# Designing a minibinder for a Pseudomonas HEAT repeat protein

A tryptophan, with its broad indole ring, is the landmark of this site on a HEAT repeat domain-containing protein from an unclassified Pseudomonas. A 66-residue, three-helix binder lies against it and the neighbouring helices. Every structure and binding outcome here is computed, and none has been measured.

Target sequence: MTSNLEQKVTSAIHAFCEAAIEKGTFASPAKKDHQLHKIMSTAVNELRTFGSYGLSALKDIMQHESPYVRIWAATEMLTNGDETAKAVLISLAAEEGLLGASAKAVLNEHVKGRLRSPFSVSKT

Starting binder: SKAEELIEKIVKIVEENGLPGLTEALIATLKEQVEKVKKGEMTEEERKKFEKFLEEYLEMLEKKVA

Each design makes one or more swaps in the running best, which at first is the starting binder.

## Helix 2 and its partners

Consider L22→F. This leucine in binder helix 2 rests against the target's I71, W72 and T75. Relative to the running best, predicted affinity is neither raised nor lowered appreciably. Phenylalanine keeps those partners and adds S102 and V106, so the pocket seems to accept a ring without rewarding it. Leucine stays.

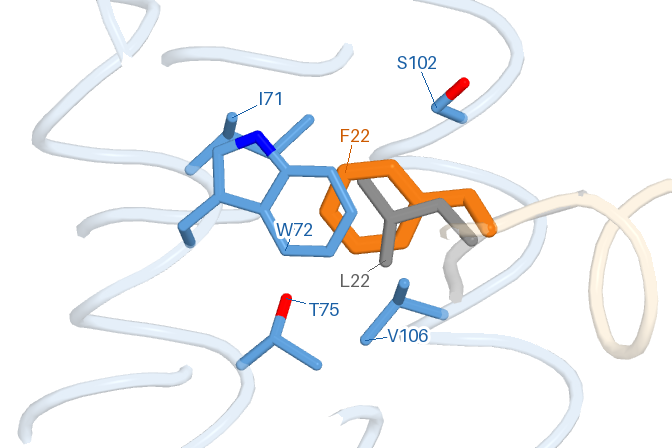
L22→F beside target I71, W72, T75, S102 and V106, with the old side chain gray, the new one orange and target residues blue. Dashes in these pictures mark polar contacts in a single prediction; a bond that most other predictions lack is treated as absent in the text.

One turn along, L26→D replaces a leucine lying over the target's A101 and A105. Carrying it, the binder is greatly impaired in predicted binding. No reliable bound arrangement emerges, probably because a carboxylate would give up its water to face methyl groups that offer nothing in return.

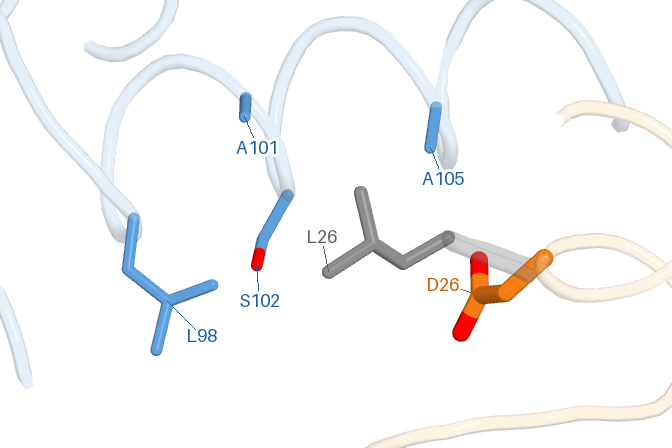
L26→D, laid onto the earlier design's pose, with target L98, A101, S102 and A105.

E32→I removes a helix 2 glutamate that hydrogen-bonds to target N108 and forms salt bridges with K112 and R114, despite the like charge of nearby E109. The swap weakens predicted binding. Isoleucine only grazes K112 and R114, and the lost polar pairings are the likely cost.

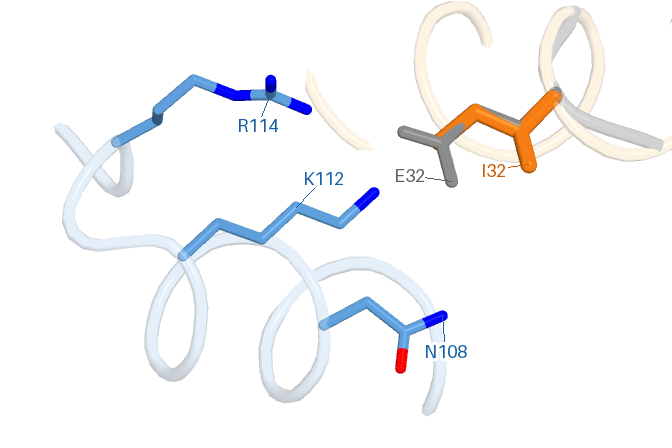
E32→I with target N108, K112 and R114.

## Across helices 2 and 3

Consider Y57→V, in binder helix 3, where the tyrosine leans on target L98. Computed affinity is sharply lowered. Valine makes no lasting contact with the target and is presumably too short to cover L98.

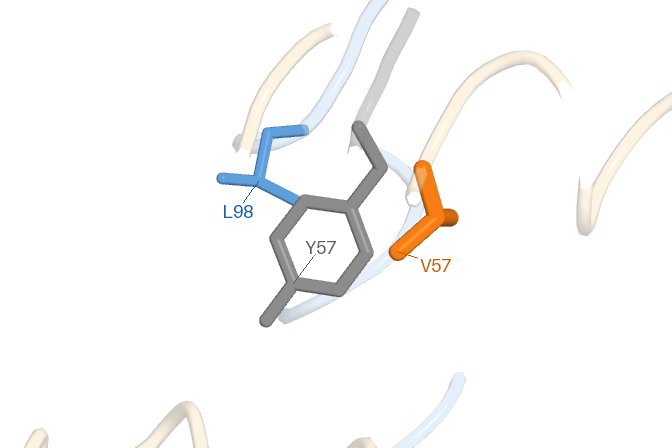
Y57→V with target L98.

E32→Y puts a ring in place of the glutamate that engages target N108, K112 and R114. With it, the binder is much impaired in modelled binding. Tyrosine merely brushes K112, and the binder settles in a different position. A neutral hydroxyl appears to be a poor substitute for the charge.

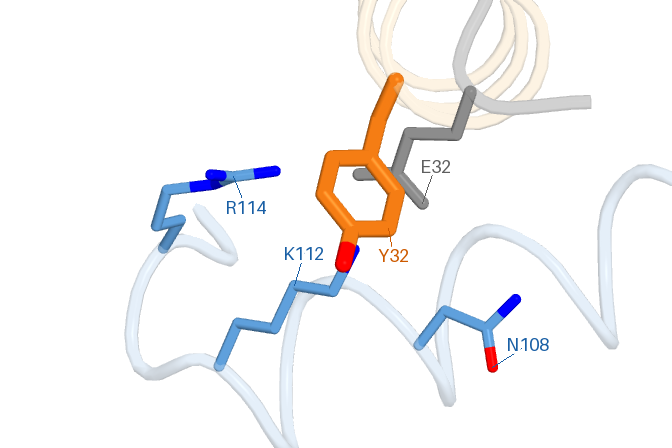
E32→Y with target N108, K112 and R114.

The next design combines G18→E, A25→L and E32→Y. The binder's loop residue G18 hydrogen-bonds through its backbone to target H34, A25 in helix 2 sits against A105, and E32 holds its polar cluster. Together the swaps weaken predicted binding. E18 keeps the backbone bond, L25 meets target E109 and L115 instead of A105, and Y32 again lacks the salt bridges. The drop is smaller than with E32→Y alone, but neither companion can be singled out as the reason.

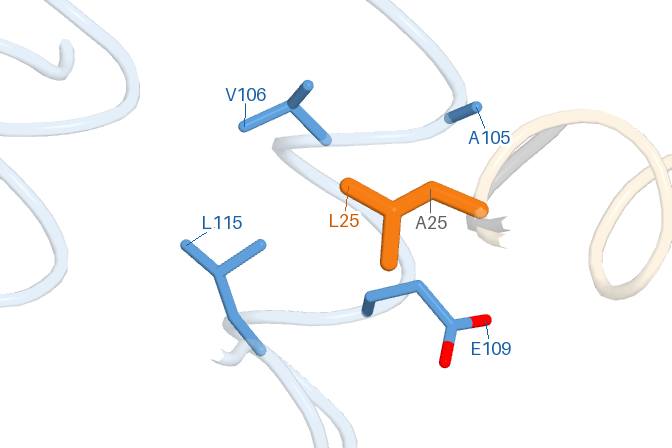
A25→L with target A105, V106, E109 and L115.

Consider Y57→F, which removes only the hydroxyl from the ring on target L98. Predicted affinity is lowered. Phenylalanine keeps L98 and also reaches target F26, so the contacts do not explain the loss. Both replacements at this position fall short of tyrosine, although the ring fares better than valine.

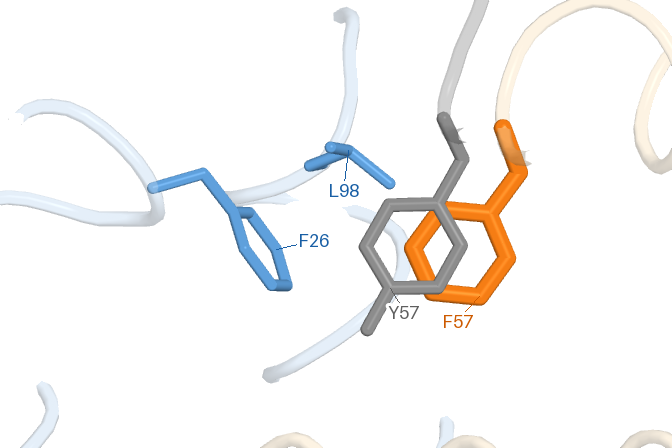
Y57→F with target F26 and L98.

F53→N replaces a helix 3 ring that covers target L98 and A101. Carrying it, the binder is severely impaired in predicted binding and cannot be placed on the target with confidence. A small polar amide probably leaves this hydrophobic patch poorly covered.

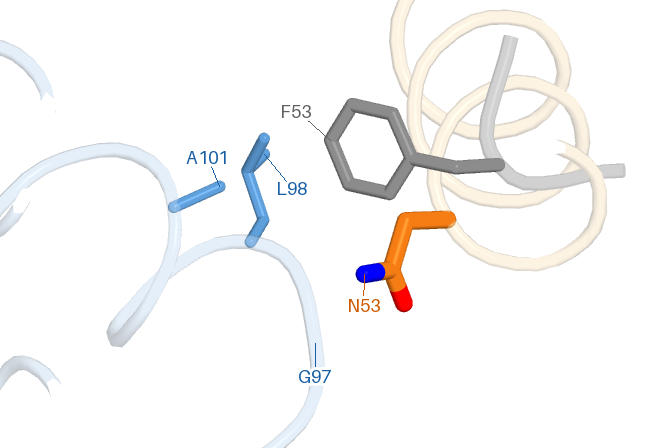
F53→N with target G97, L98 and A101.

T29→Y changes a helix 2 threonine that touches target A105 and hydrogen-bonds to N108. The swap improves predicted binding. Tyrosine gives up the hydrogen bond but lies along K104, A105 and N108, and this wider coverage plausibly outweighs both that loss and a lost contact between binder M60 and target L98. The design becomes the running best.

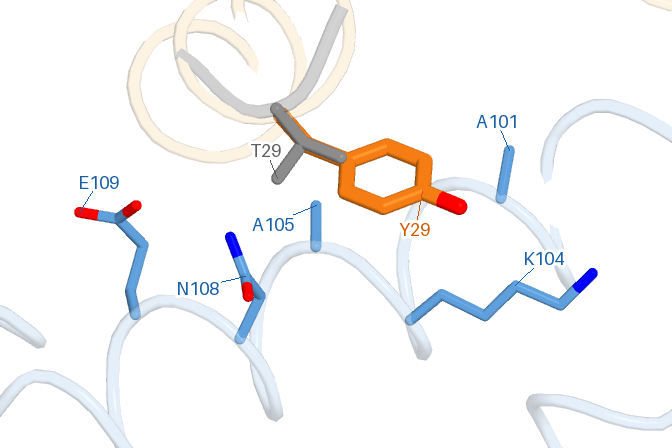
T29→Y with target A101, K104, A105, N108 and E109.

## The tryptophan pocket and the loop before helix 2

Consider L22→F again, now alongside Y29, where the leucine touches target I71, W72, T75, V106 and P118. Computed affinity is essentially unmoved. The ring trades P118 for S102, again suggesting that extra bulk earns little here, and leucine is retained.

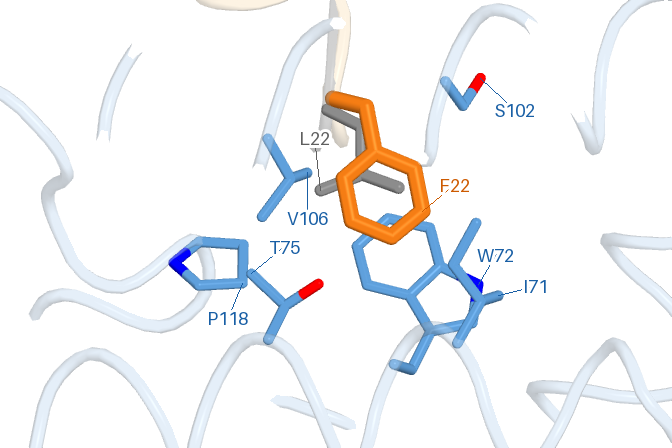
L22→F with target I71, W72, T75, S102, V106 and P118.

L22→S, E32→L and M60→I together alter the pocket leucine, the salt-bridging glutamate and a helix 3 methionine resting on target F26. This binder is greatly impaired in predicted binding. Serine retains only target W72, L32 skims its former partners, and I60 leaves F26 for a faint touch on L98. Hydrophobic burial and charge pairing both diminish, so the blame cannot be apportioned.

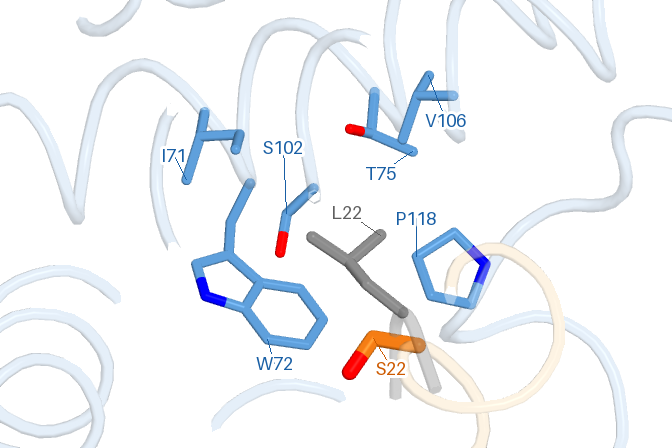
L22→S with target I71, W72, T75, S102, V106 and P118.

The next design carries G18→E, A28→P and Y29→R. Binder G18 has its backbone bond to target H34, A28 in helix 2 lies at the fringe of E109 and R114, and Y29 spans K104, A105 and N108. The combination improves predicted binding. E18 and P28 keep their predecessors' contacts, R29 lies against K104 and A105, and binder A25 gains target V106. Arginine's long stem may cover the surface much as tyrosine does, but the contacts give no clear explanation and no swap is isolated. All three enter the running best.

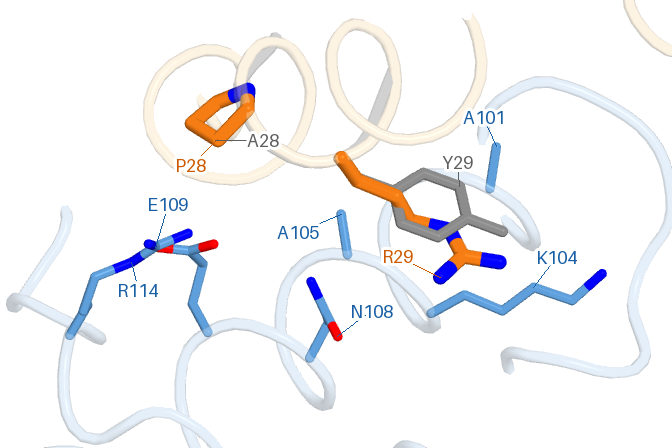
Y29→R and A28→P with target A101, K104, A105, N108, E109 and R114.

Consider V14→I, G21→F and L22→F together. Binder V14 in helix 1 has no persistent target partner, loop residue G21 lightly touches H37 and W72, and L22 occupies the pocket. Predicted affinity is steeply lowered. I14 stays clear of the target, F21 meets W72, T75 and P118, and F22 loses T75 while gaining V106. Since L22→F alone is tolerated in earlier designs, crowding by adjacent rings or the loss of glycine's flexibility is a reasonable suspect, though V14→I cannot be excluded.

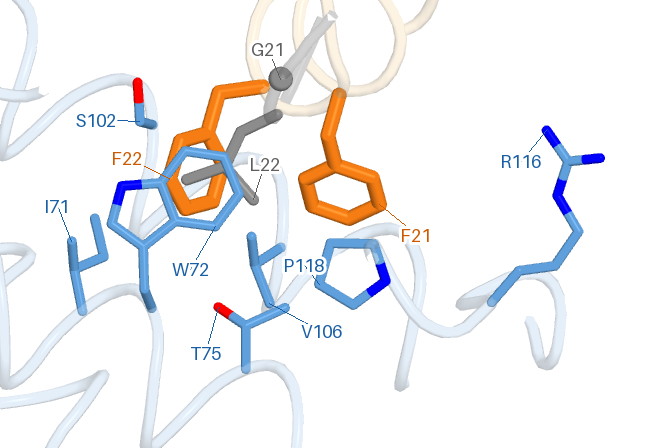
L22→F and G21→F with target I71, W72, T75, S102, V106, R116 and P118.

## The target loop and the surrounding helices

K64→L changes a lysine near the end of binder helix 3. It hydrogen-bonds to the backbone of target S28, lies against P29 and A30, shares a backbone hydrogen bond with A30 and forms a salt bridge with D33. With the swap, the binder is heavily impaired in modelled binding, and its placement becomes uncertain. Leucine lacks the charged tip that likely fastens this end of the interface.

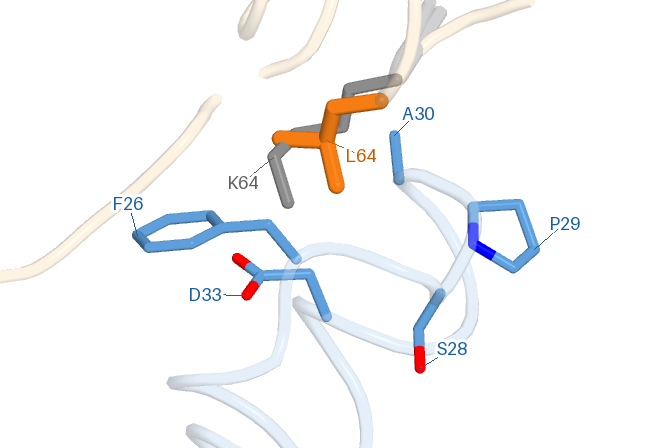
K64→L with target F26, S28, P29, A30 and D33.

A25→L, L26→I and M60→K change the binder residues on target A105 and V106, on A101 and A105, and on F26, respectively. Together they greatly weaken predicted binding. Each new residue keeps the same partners, yet elsewhere binder E24 loses its salt bridge to target R116, L22 loses T75 and P20 loses D33. Altered side-chain shapes may disturb the seating of helix 2, though no single cause is established.

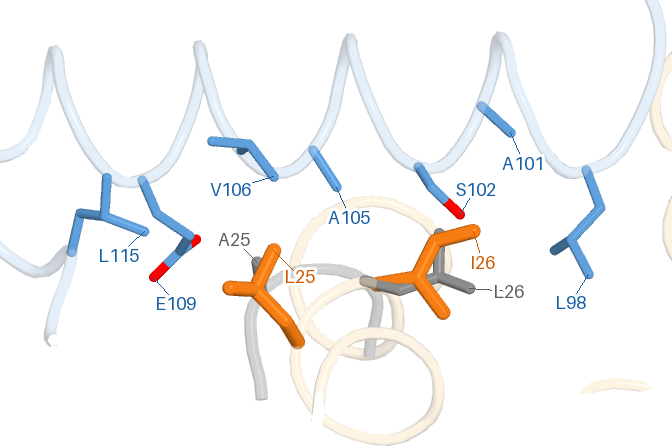
L26→I and A25→L with target L98, A101, S102, A105, V106, E109 and L115.

Consider N17→Y, L19→Q and G21→E. Binder N17, at the end of helix 1, makes a backbone hydrogen bond to target H34, while in the loop L19 touches A30 and G21 sits lightly by H37 and W72. Computed affinity falls a long way, and no dependable complex is obtained. Losing a hydrophobic contact or reshaping the turn could each contribute.

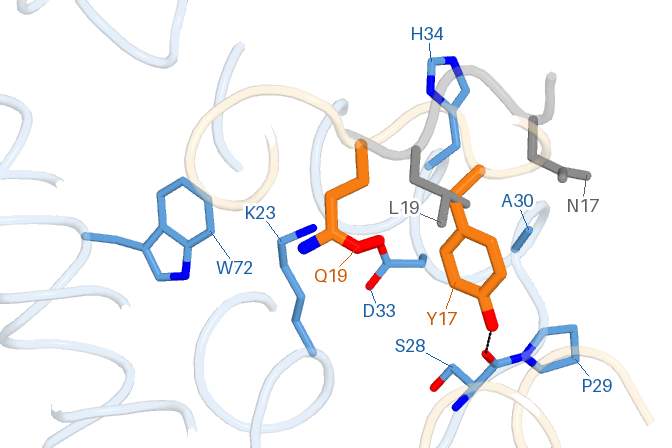
N17→Y and L19→Q with target K23, S28, P29, A30, D33, H34 and W72.

L22→V shortens the leucine that now contacts target I71, W72, T75 and S102. Carrying it, the binder is about unchanged in predicted binding. Valine exchanges T75 for V106, and binder T23 gains target A105 and V106 as A25 loses them, while E32 loses its bridge to K112. Local adjustment seems to absorb the smaller side chain, and the running best stands.

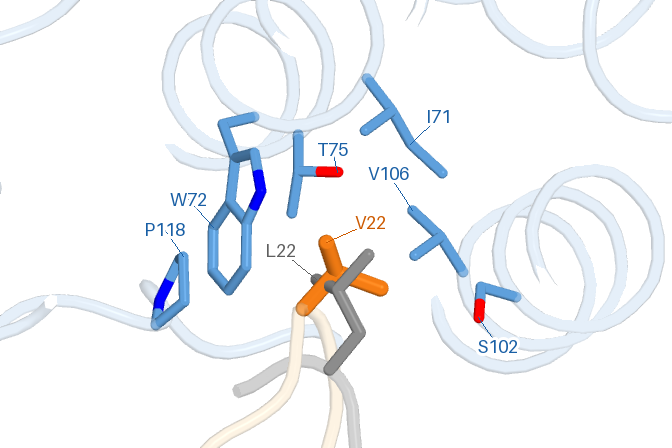
L22→V with target I71, W72, T75, S102, V106 and P118.

## What this target wants

The best design overall differs from the start by G18→E, A28→P and T29→R, the last reached by way of tyrosine. It is predicted to bind far better than the starting binder, with a confidently modelled interface.

Final binder: SKAEELIEKIVKIVEENELPGLTEALIPRLKEQVEKVKKGEMTEEERKKFEKFLEEYLEMLEKKVA

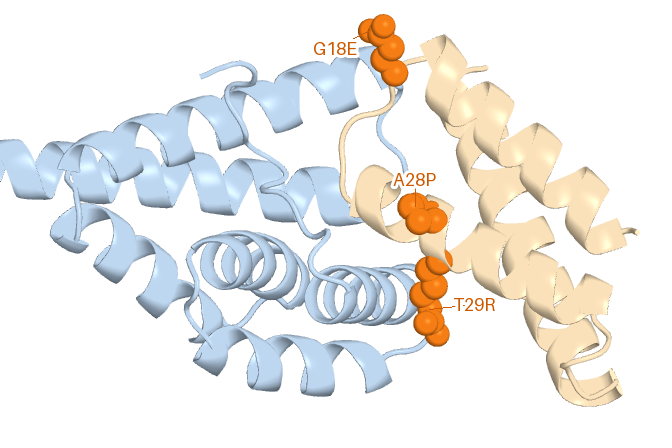
The final complex, with the target pale blue, the binder pale orange and side chains that differ from the start shown as orange spheres.

The predictions favor a hydrophobic centre, with binder L26 over target A101 and A105, F53 over L98 and A101, and Y57 on L98. Tyrosine is preferred there to both phenylalanine and valine. Binder position 22, against target W72, accepts leucine, phenylalanine or valine about equally.

At the edges, the predictions favor complementary charges: binder E32 facing target K112 and R114, and binder K64 facing D33 and the adjoining loop. Binder position 29 appears to suit a long side chain reaching target K104 and A105, with the evidence for tyrosine direct and that for arginine shared with E18 and P28.

The computed results argue against small polar or charged residues at binder positions 26 and 53, and against uncharged replacements at 32 and 64. They also suggest caution in replacing binder G21, A25 or M60, although those warnings come only from combined swaps.